# A helical minibinder against ribosomal protein uL24

A leucine on a surface loop, with a methionine beside it and arginines to either side, marked this site on large ribosomal subunit protein uL24 from Candidatus Niyogibacteria. All structures and binding effects described here were predicted by computer, not measured in a laboratory.

Target sequence: MAHIIKKNDSVKILSGKNRGSVGKVLRILSKEGKVVVEGVNIIKKHRRPRRQGEKGQVVQMPSPVHFSNVMLVCPSCSKPNRVKIILDPKGRKSRVCRRCLAGIS

Starting binder: GPPLSEDEELLFENVMGIIDYFLIDYGPADEPTAKELIKVFREGFHRPLEESKRELKRVAKKYGLSEELYNMLLFLLEHQQKSAKDIRENQ

The two are predicted to dock like this:
Amino acid sequence: MAHIIKKNDSVKILSGKNRGSVGKVLRILSKEGKVVVEGVNIIKKHRRPRRQGEKGQVVQMPSPVHFSNVMLVCPSCSKPNRVKIILDPKGRKSRVCRRCLAGIS
Amino acid sequence: GPPLSEDEELLFENVMGIIDYFLIDYGPADEPTAKELIKVFREGFHRPLEESKRELKRVAKKYGLSEELYNMLLFLLEHQQKSAKDIRENQ
Repeated sequence: MAHIIKKNDSVKILSGKNRGSVGKVLRILSKEGKVVVEGVNIIKKHRRPRRQGEKGQVVQMPSPVHFSNVMLVCPSCSKPNRVKIILDPKGRKSRVCRRCLAGIS
Repeated sequence: GPPLSEDEELLFENVMGIIDYFLIDYGPADEPTAKELIKVFREGFHRPLEESKRELKRVAKKYGLSEELYNMLLFLLEHQQKSAKDIRENQ
């Protein structure tokens, strides 16, 4: 999973209330097959009061989305695209934009 | 089957890339396996989820896919169906 989408990638959201939004990948949850994207899937959390008589807090935070719902936006051509994985002679994986053939770091 | 909308095509294009990656890492990276998996996922846009799951299981058995790879594909299929339904209902 982390070889297709990486932290700091720009990604487009393909479905749900954030469909069409573009945001930066903040974190990869590889074992769960999910990603956290800046400004996407924001949930409100009510924190319990720390002491009796204090009001609770409402905290907004992005929650994870399935990685199939995010599509890389190529930094070179600025279009969402299918990432191609290639192997170098040492067997290391690298990403290539399928549209413009530029490498994606 | 019926043609996909532009947004469904993007979703499917993304899913195909993920399948290719899974086969590189976990399974036989061969053309017959990839073609059959891609067909299952493409037809999944027009089928009830349980029918698509049965087809995925059949293909996984036919090509001897590992349990780990099968479970990853199943998770991907379920999410594709959920996302496709969302796209159609919110067009």

The binder met the target with helices 1 and 4. On helix 1, L10 and N14 covered that leucine and methionine, target L14 and M71, while D7 and D20 formed salt bridges with target R19 and R82. Helix 4 ran from target H66 to the loop bearing S15, G16 and R19. Each mutant was made from, and compared with, the best design so far.

## Helix 4 and the patch around target L14

The first mutant carried Q80M and S83G, and its predicted binding was stronger. Position 80 had no consistent target contact before or after. Binder S83 had hydrogen-bonded to target S15, which glycine only grazed, and binder F22 lost contact with target F67. These changes did not explain the gain. Both mutations were kept.

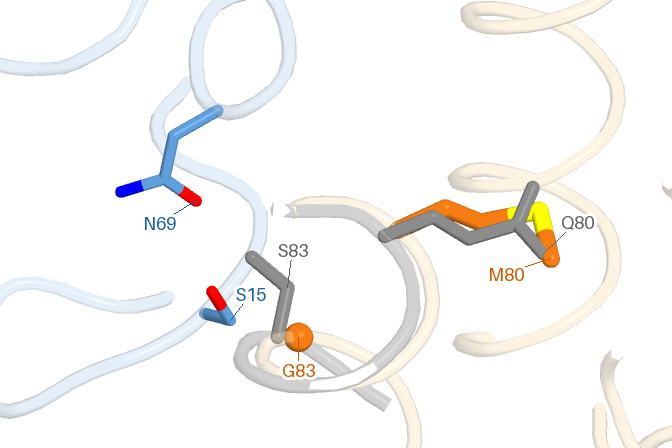
S83G and Q80M near target S15 and N69, with old side chains in gray, new ones in orange and target residues in blue. Each close-up shows one of several predicted models, with close polar atoms joined by dashes; the description keeps to bonds found in a majority of the models.

L10F with D86E made predicted binding far weaker. Binder L10 had rested against target K12, L14 and M71, while D86 touched target S15 and hydrogen-bonded to the G16 backbone. The mutant could not be placed reliably on the target. Both replacements were larger, so either may have spoiled a close fit.

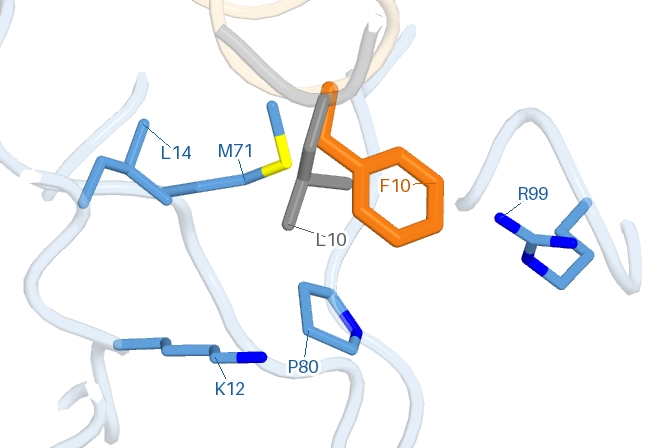
L10F with target K12, L14, M71, P80 and R99.

With H79L and I87D, predicted binding was much weaker. Binder H79 had leaned on target H66, and I87 on target S15 and R19. No dependable complex emerged, so there was no evidence that the new aspartate could pair with that arginine.

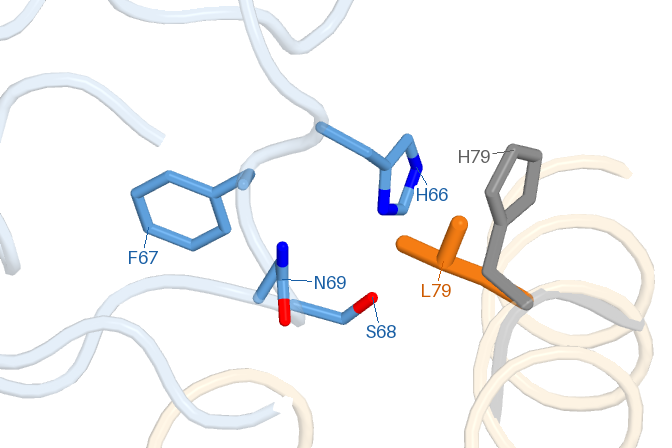
H79L overlaid on the earlier design's pose, with target H66, F67, S68 and N69.

Combining M72F and I87L also weakened predicted binding sharply. Position 72 lost its faint contact with target M1, and leucine at 87 kept target R19 but not S15. On helix 1, E13 left target M71 and R82, and D20 lost a salt bridge to target R98, suggesting a disturbance that spread across the interface.

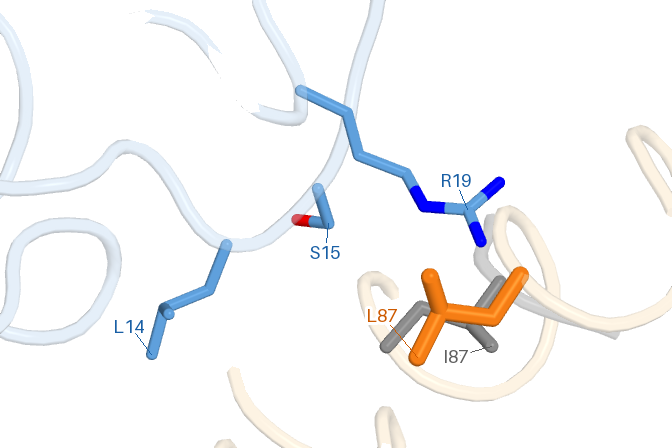
I87L beside target L14, S15 and R19.

The L10R and D86F mutant was predicted to bind far more weakly, and its placement was uncertain. Arginine brought a charge to the position that had covered target L14 and M71, while phenylalanine's side chain could not replace the hydrogen bond to target G16. Either could have been responsible.

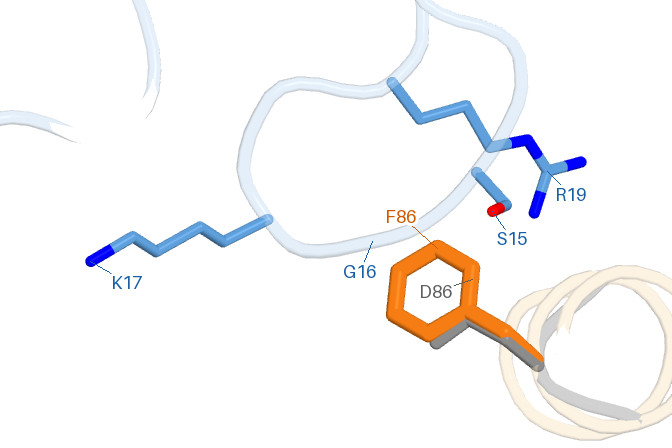
D86F superimposed on the earlier design's pose, with target S15, G16, K17 and R19.

L10V, L11Y and Q91L together gave much weaker predicted binding. The shorter valine hardly reached target L14 and M71, and binder D86 lost contact with target S15. Tyrosine at 11 sat more firmly against target L14 and S68 and added hydrogen bonds to S68 and N69, while position 91 still only skimmed target R19. The new bonds apparently could not offset the lost packing.

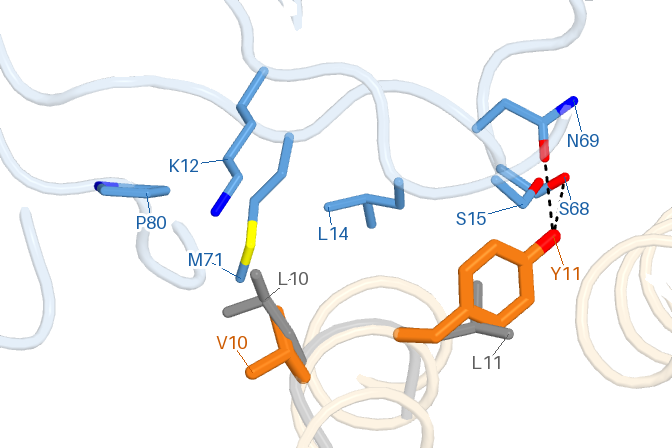
L11Y and L10V with target K12, L14, S15, S68, N69, M71 and P80.

## Helix 1, from the target's N-terminus to R82

For S5T, Y21D and I24E, predicted binding was far weaker. Binder S5 had no regular partner, but Y21 had lain against target M1, H3, I4 and K93 and hydrogen-bonded to the M1 backbone. Binder I24 had touched target I85 and L87. The mutant had no trustworthy placement, leaving loss of the aromatic ring a plausible but unproven cause.

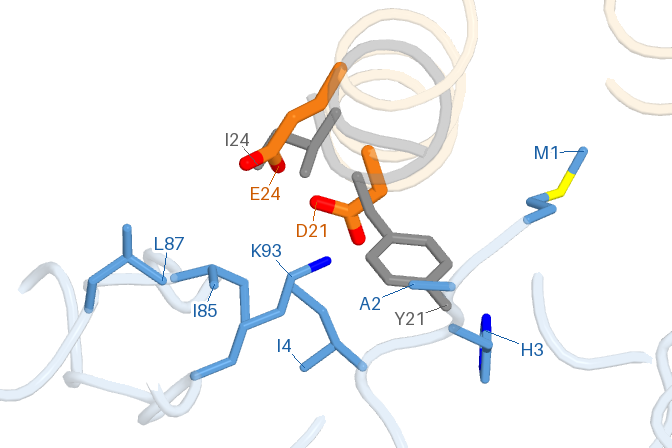
Y21D and I24E with target M1, A2, H3, I4, I85, L87 and K93.

N14Q and I18V left predicted binding much weaker, with no clear bound arrangement. Binder N14 had nestled against target L14 and M71 while hydrogen-bonding to the backbone of S68 and V70, and binder I18 had contacted target S68. Backbone partners allow little adjustment, so glutamine's extra carbon may have misplaced the amide, although the smaller valine could also have contributed.

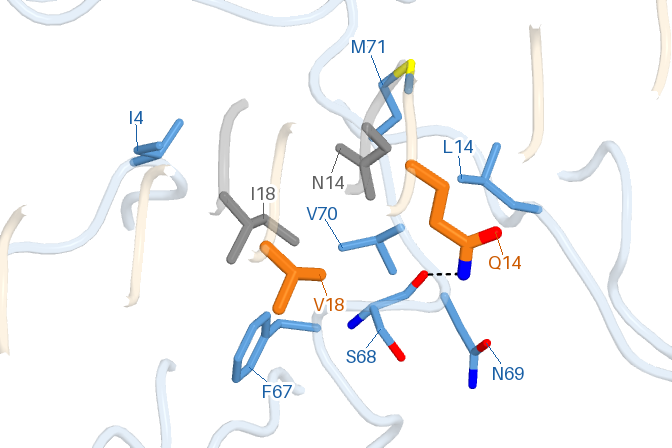
N14Q and I18V with target I4, L14 and F67 through M71.

A mutant with E13D, M16E and F22Y showed stronger predicted binding. Binder E13 had touched target M71 and R82, whereas the shorter aspartate gave up M71 and formed a salt bridge with R82. Position 16 still only brushed target R82, and position 22 stayed against target M1.

Elsewhere, binder L76 and D86 gained packing against target H66 and G16, respectively, and contacts with target I85, K93 and R98 disappeared. The new salt bridge was a likely contributor, though no mutant isolated it. All three mutations were carried forward.

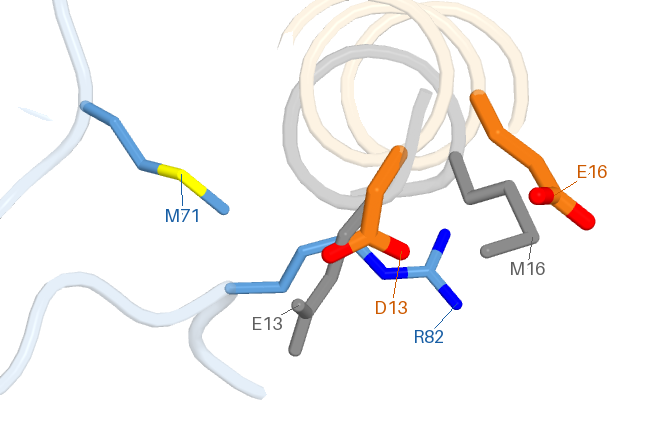
E13D and M16E beside target M71 and R82.

## The polar flanks at target H66 and R82

Adding I24E and F75D strengthened predicted binding. By then I24 had no lasting target contact, and glutamate made none either. Binder F75 had rested on target H66, and aspartate hydrogen-bonded to it instead, while binder L76 lost touch with that histidine. A polar partner may have suited the imidazole better than a hydrophobic ring did, but the mutations were not tested separately. This became the best design so far.

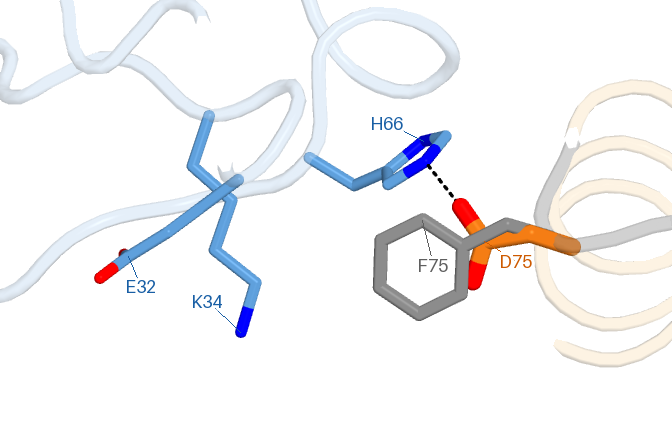
F75D with target E32, K34 and H66.

After E16D and G17P, predicted binding was far weaker. Both original residues had grazed target R82. Aspartate at 16 gained a salt bridge to it, but binder D20 lost its own, and proline made no consistent contact. Binder D7 lost packing against target R19, and binder V15 replaced I18 against target S68. Proline lacks the backbone hydrogen that a helix needs and may have distorted helix 1.

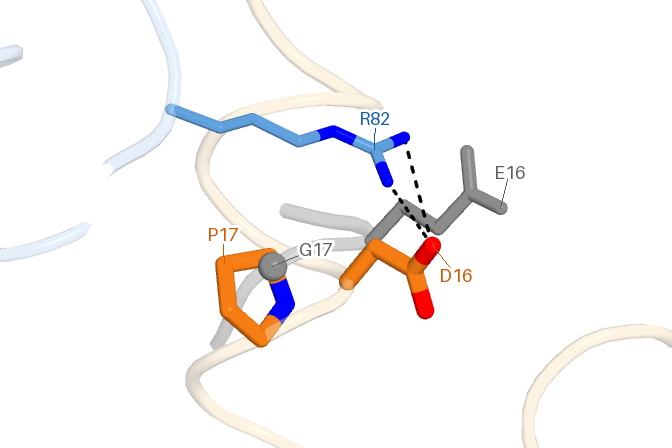
E16D and G17P next to target R82.

D13E, I18Q and D86K produced much weaker predicted binding and no reliable complex. Binder D13 had paired with target R82, I18 had fitted against target M1, F67 and S68, and D86 had hydrogen-bonded to the target G16 backbone. A longer acid, a polar group in a largely hydrophobic spot and a reversed charge were all possible causes.

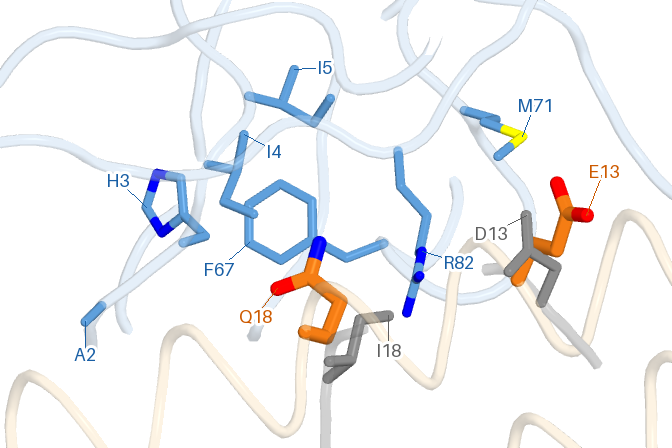
I18Q and D13E with target A2 through I5, F67, M71 and R82.

## The hydrophobic patches at target M71 and I4

L10I paired with N14L was predicted to bind much more weakly, and its position on the target was unresolved. Both original residues had covered target L14 and M71. Leucine's side chain could not reproduce the asparagine's hydrogen bonds to the backbone of target F67, S68 and V70, and isoleucine's different branching may have fitted poorly at 10.

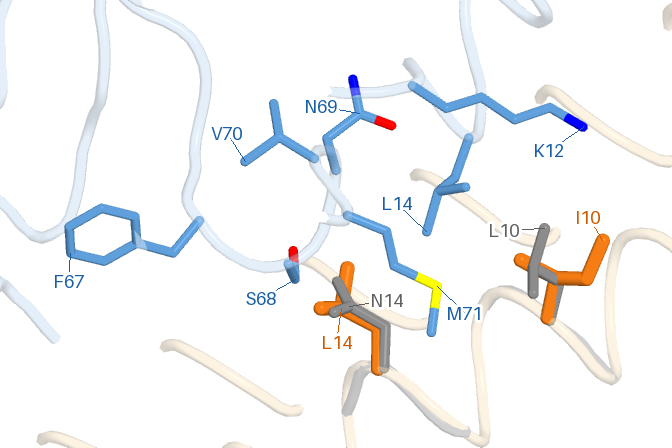
N14L and L10I overlaid on the earlier design's pose, with target K12, L14 and F67 through M71.

With L11M, Y21H and I87S, predicted binding was weaker. Methionine kept target L14 and added S15, while histidine kept target I4 but lost both packing and hydrogen bonding with M1. Serine stayed against target R19, lost its backbone hydrogen bond there and its contact with S15, and bonded to the G16 backbone. Binder D86 lost its own bond to G16 and its S15 contact, and binder L76 replaced I18 against target S68. The losses seemed to outweigh the gains.

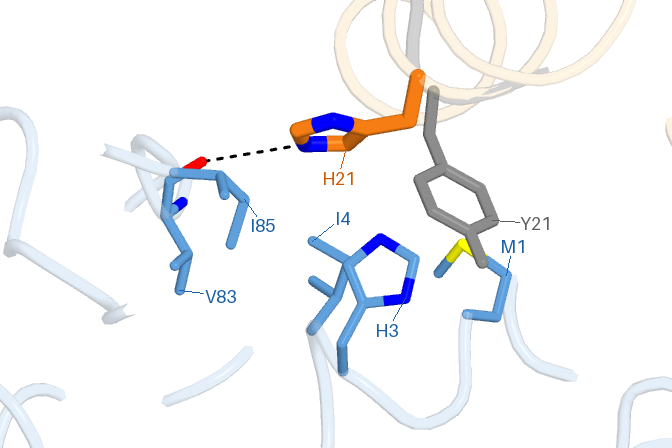
Y21H with target M1, H3, I4, V83 and I85.

L10H and Y21G weakened predicted binding greatly. Histidine only skimmed target L14 and M71, where leucine had sat firmly. Glycine kept faint contact with target M1 and A2 but lost the tyrosine's packing and hydrogen bond. Binder D25 gained hydrogen bonds to the backbone of target M1 and A2, and binder D13 reached target M71, apparently without making up for the lost hydrophobic contact.

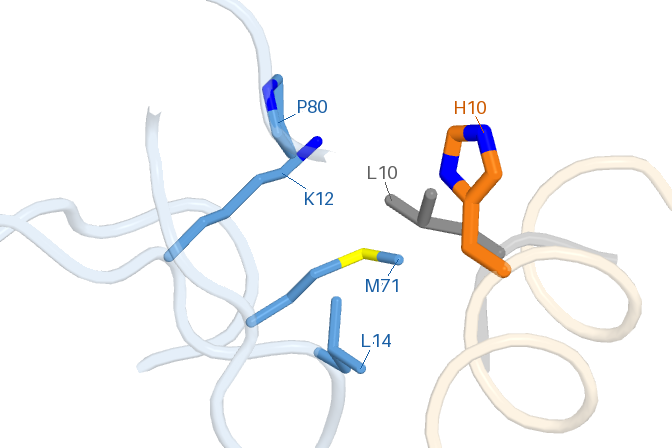
L10H with target K12, L14, M71 and P80.

The combination of L10F, Y21K and D86E gave far weaker predicted binding. Despite its size, phenylalanine merely brushed target L14, M71 and P80, although binder D13 gained contact with M71. Lysine left target M1 and I4 and lay near target K93, where the positive charges probably repelled. Glutamate kept the hydrogen bond to target G16 but lost S15.

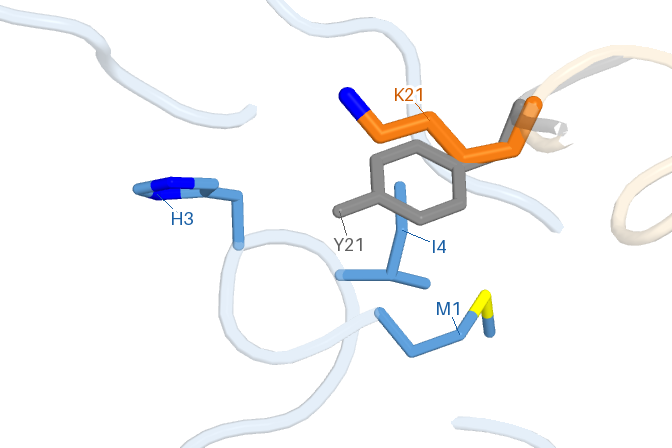
Y21K beside target M1, H3 and I4.

## The whole interface

The best design overall carried E13D, M16E, F22Y, I24E, F75D, Q80M and S83G. Its predicted binding was far stronger than that of the starting binder, and its interface was modelled with confidence.

Final binder: GPPLSEDEELLFDNVEGIIDYYLEDYGPADEPTAKELIKVFREGFHRPLEESKRELKRVAKKYGLSEELYNMLLDLLEHMQKGAKDIRENQ

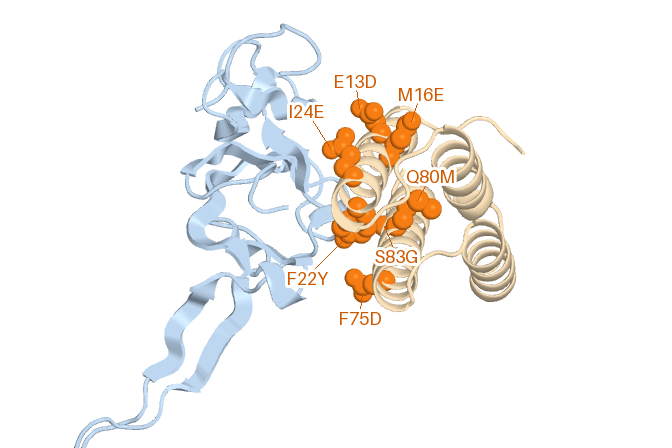
The final complex, with the target in pale blue, the binder in pale orange and side chains that differ from the start as orange spheres.

On helix 1, the predictions favored leucine at 10 over target L14 and M71, and asparagine at 14 to bond with the backbone of target F67, S68 and V70. Isoleucine at 18 and tyrosine at 21 covered the patch around target M1, I4 and F67. Aspartates served the flanks, with binder D7 meeting target R19, and D13 and D20 meeting target R82. On helix 4, the favored set was aspartate at 75 and histidine at 79 for target H66, aspartate at 86 for the target G16 backbone, and isoleucine at 87 for target S15 and R19.

Because mutations always came in groups, each preference remained an inference. The predictions argued against changing the shape or polarity of binder L10 and N14, replacing Y21 with a smaller or charged residue, putting proline inside helix 1, or disturbing I18, D86 and I87. Overall, they favored keeping the closely fitted hydrophobic contacts and placing short acidic side chains around them.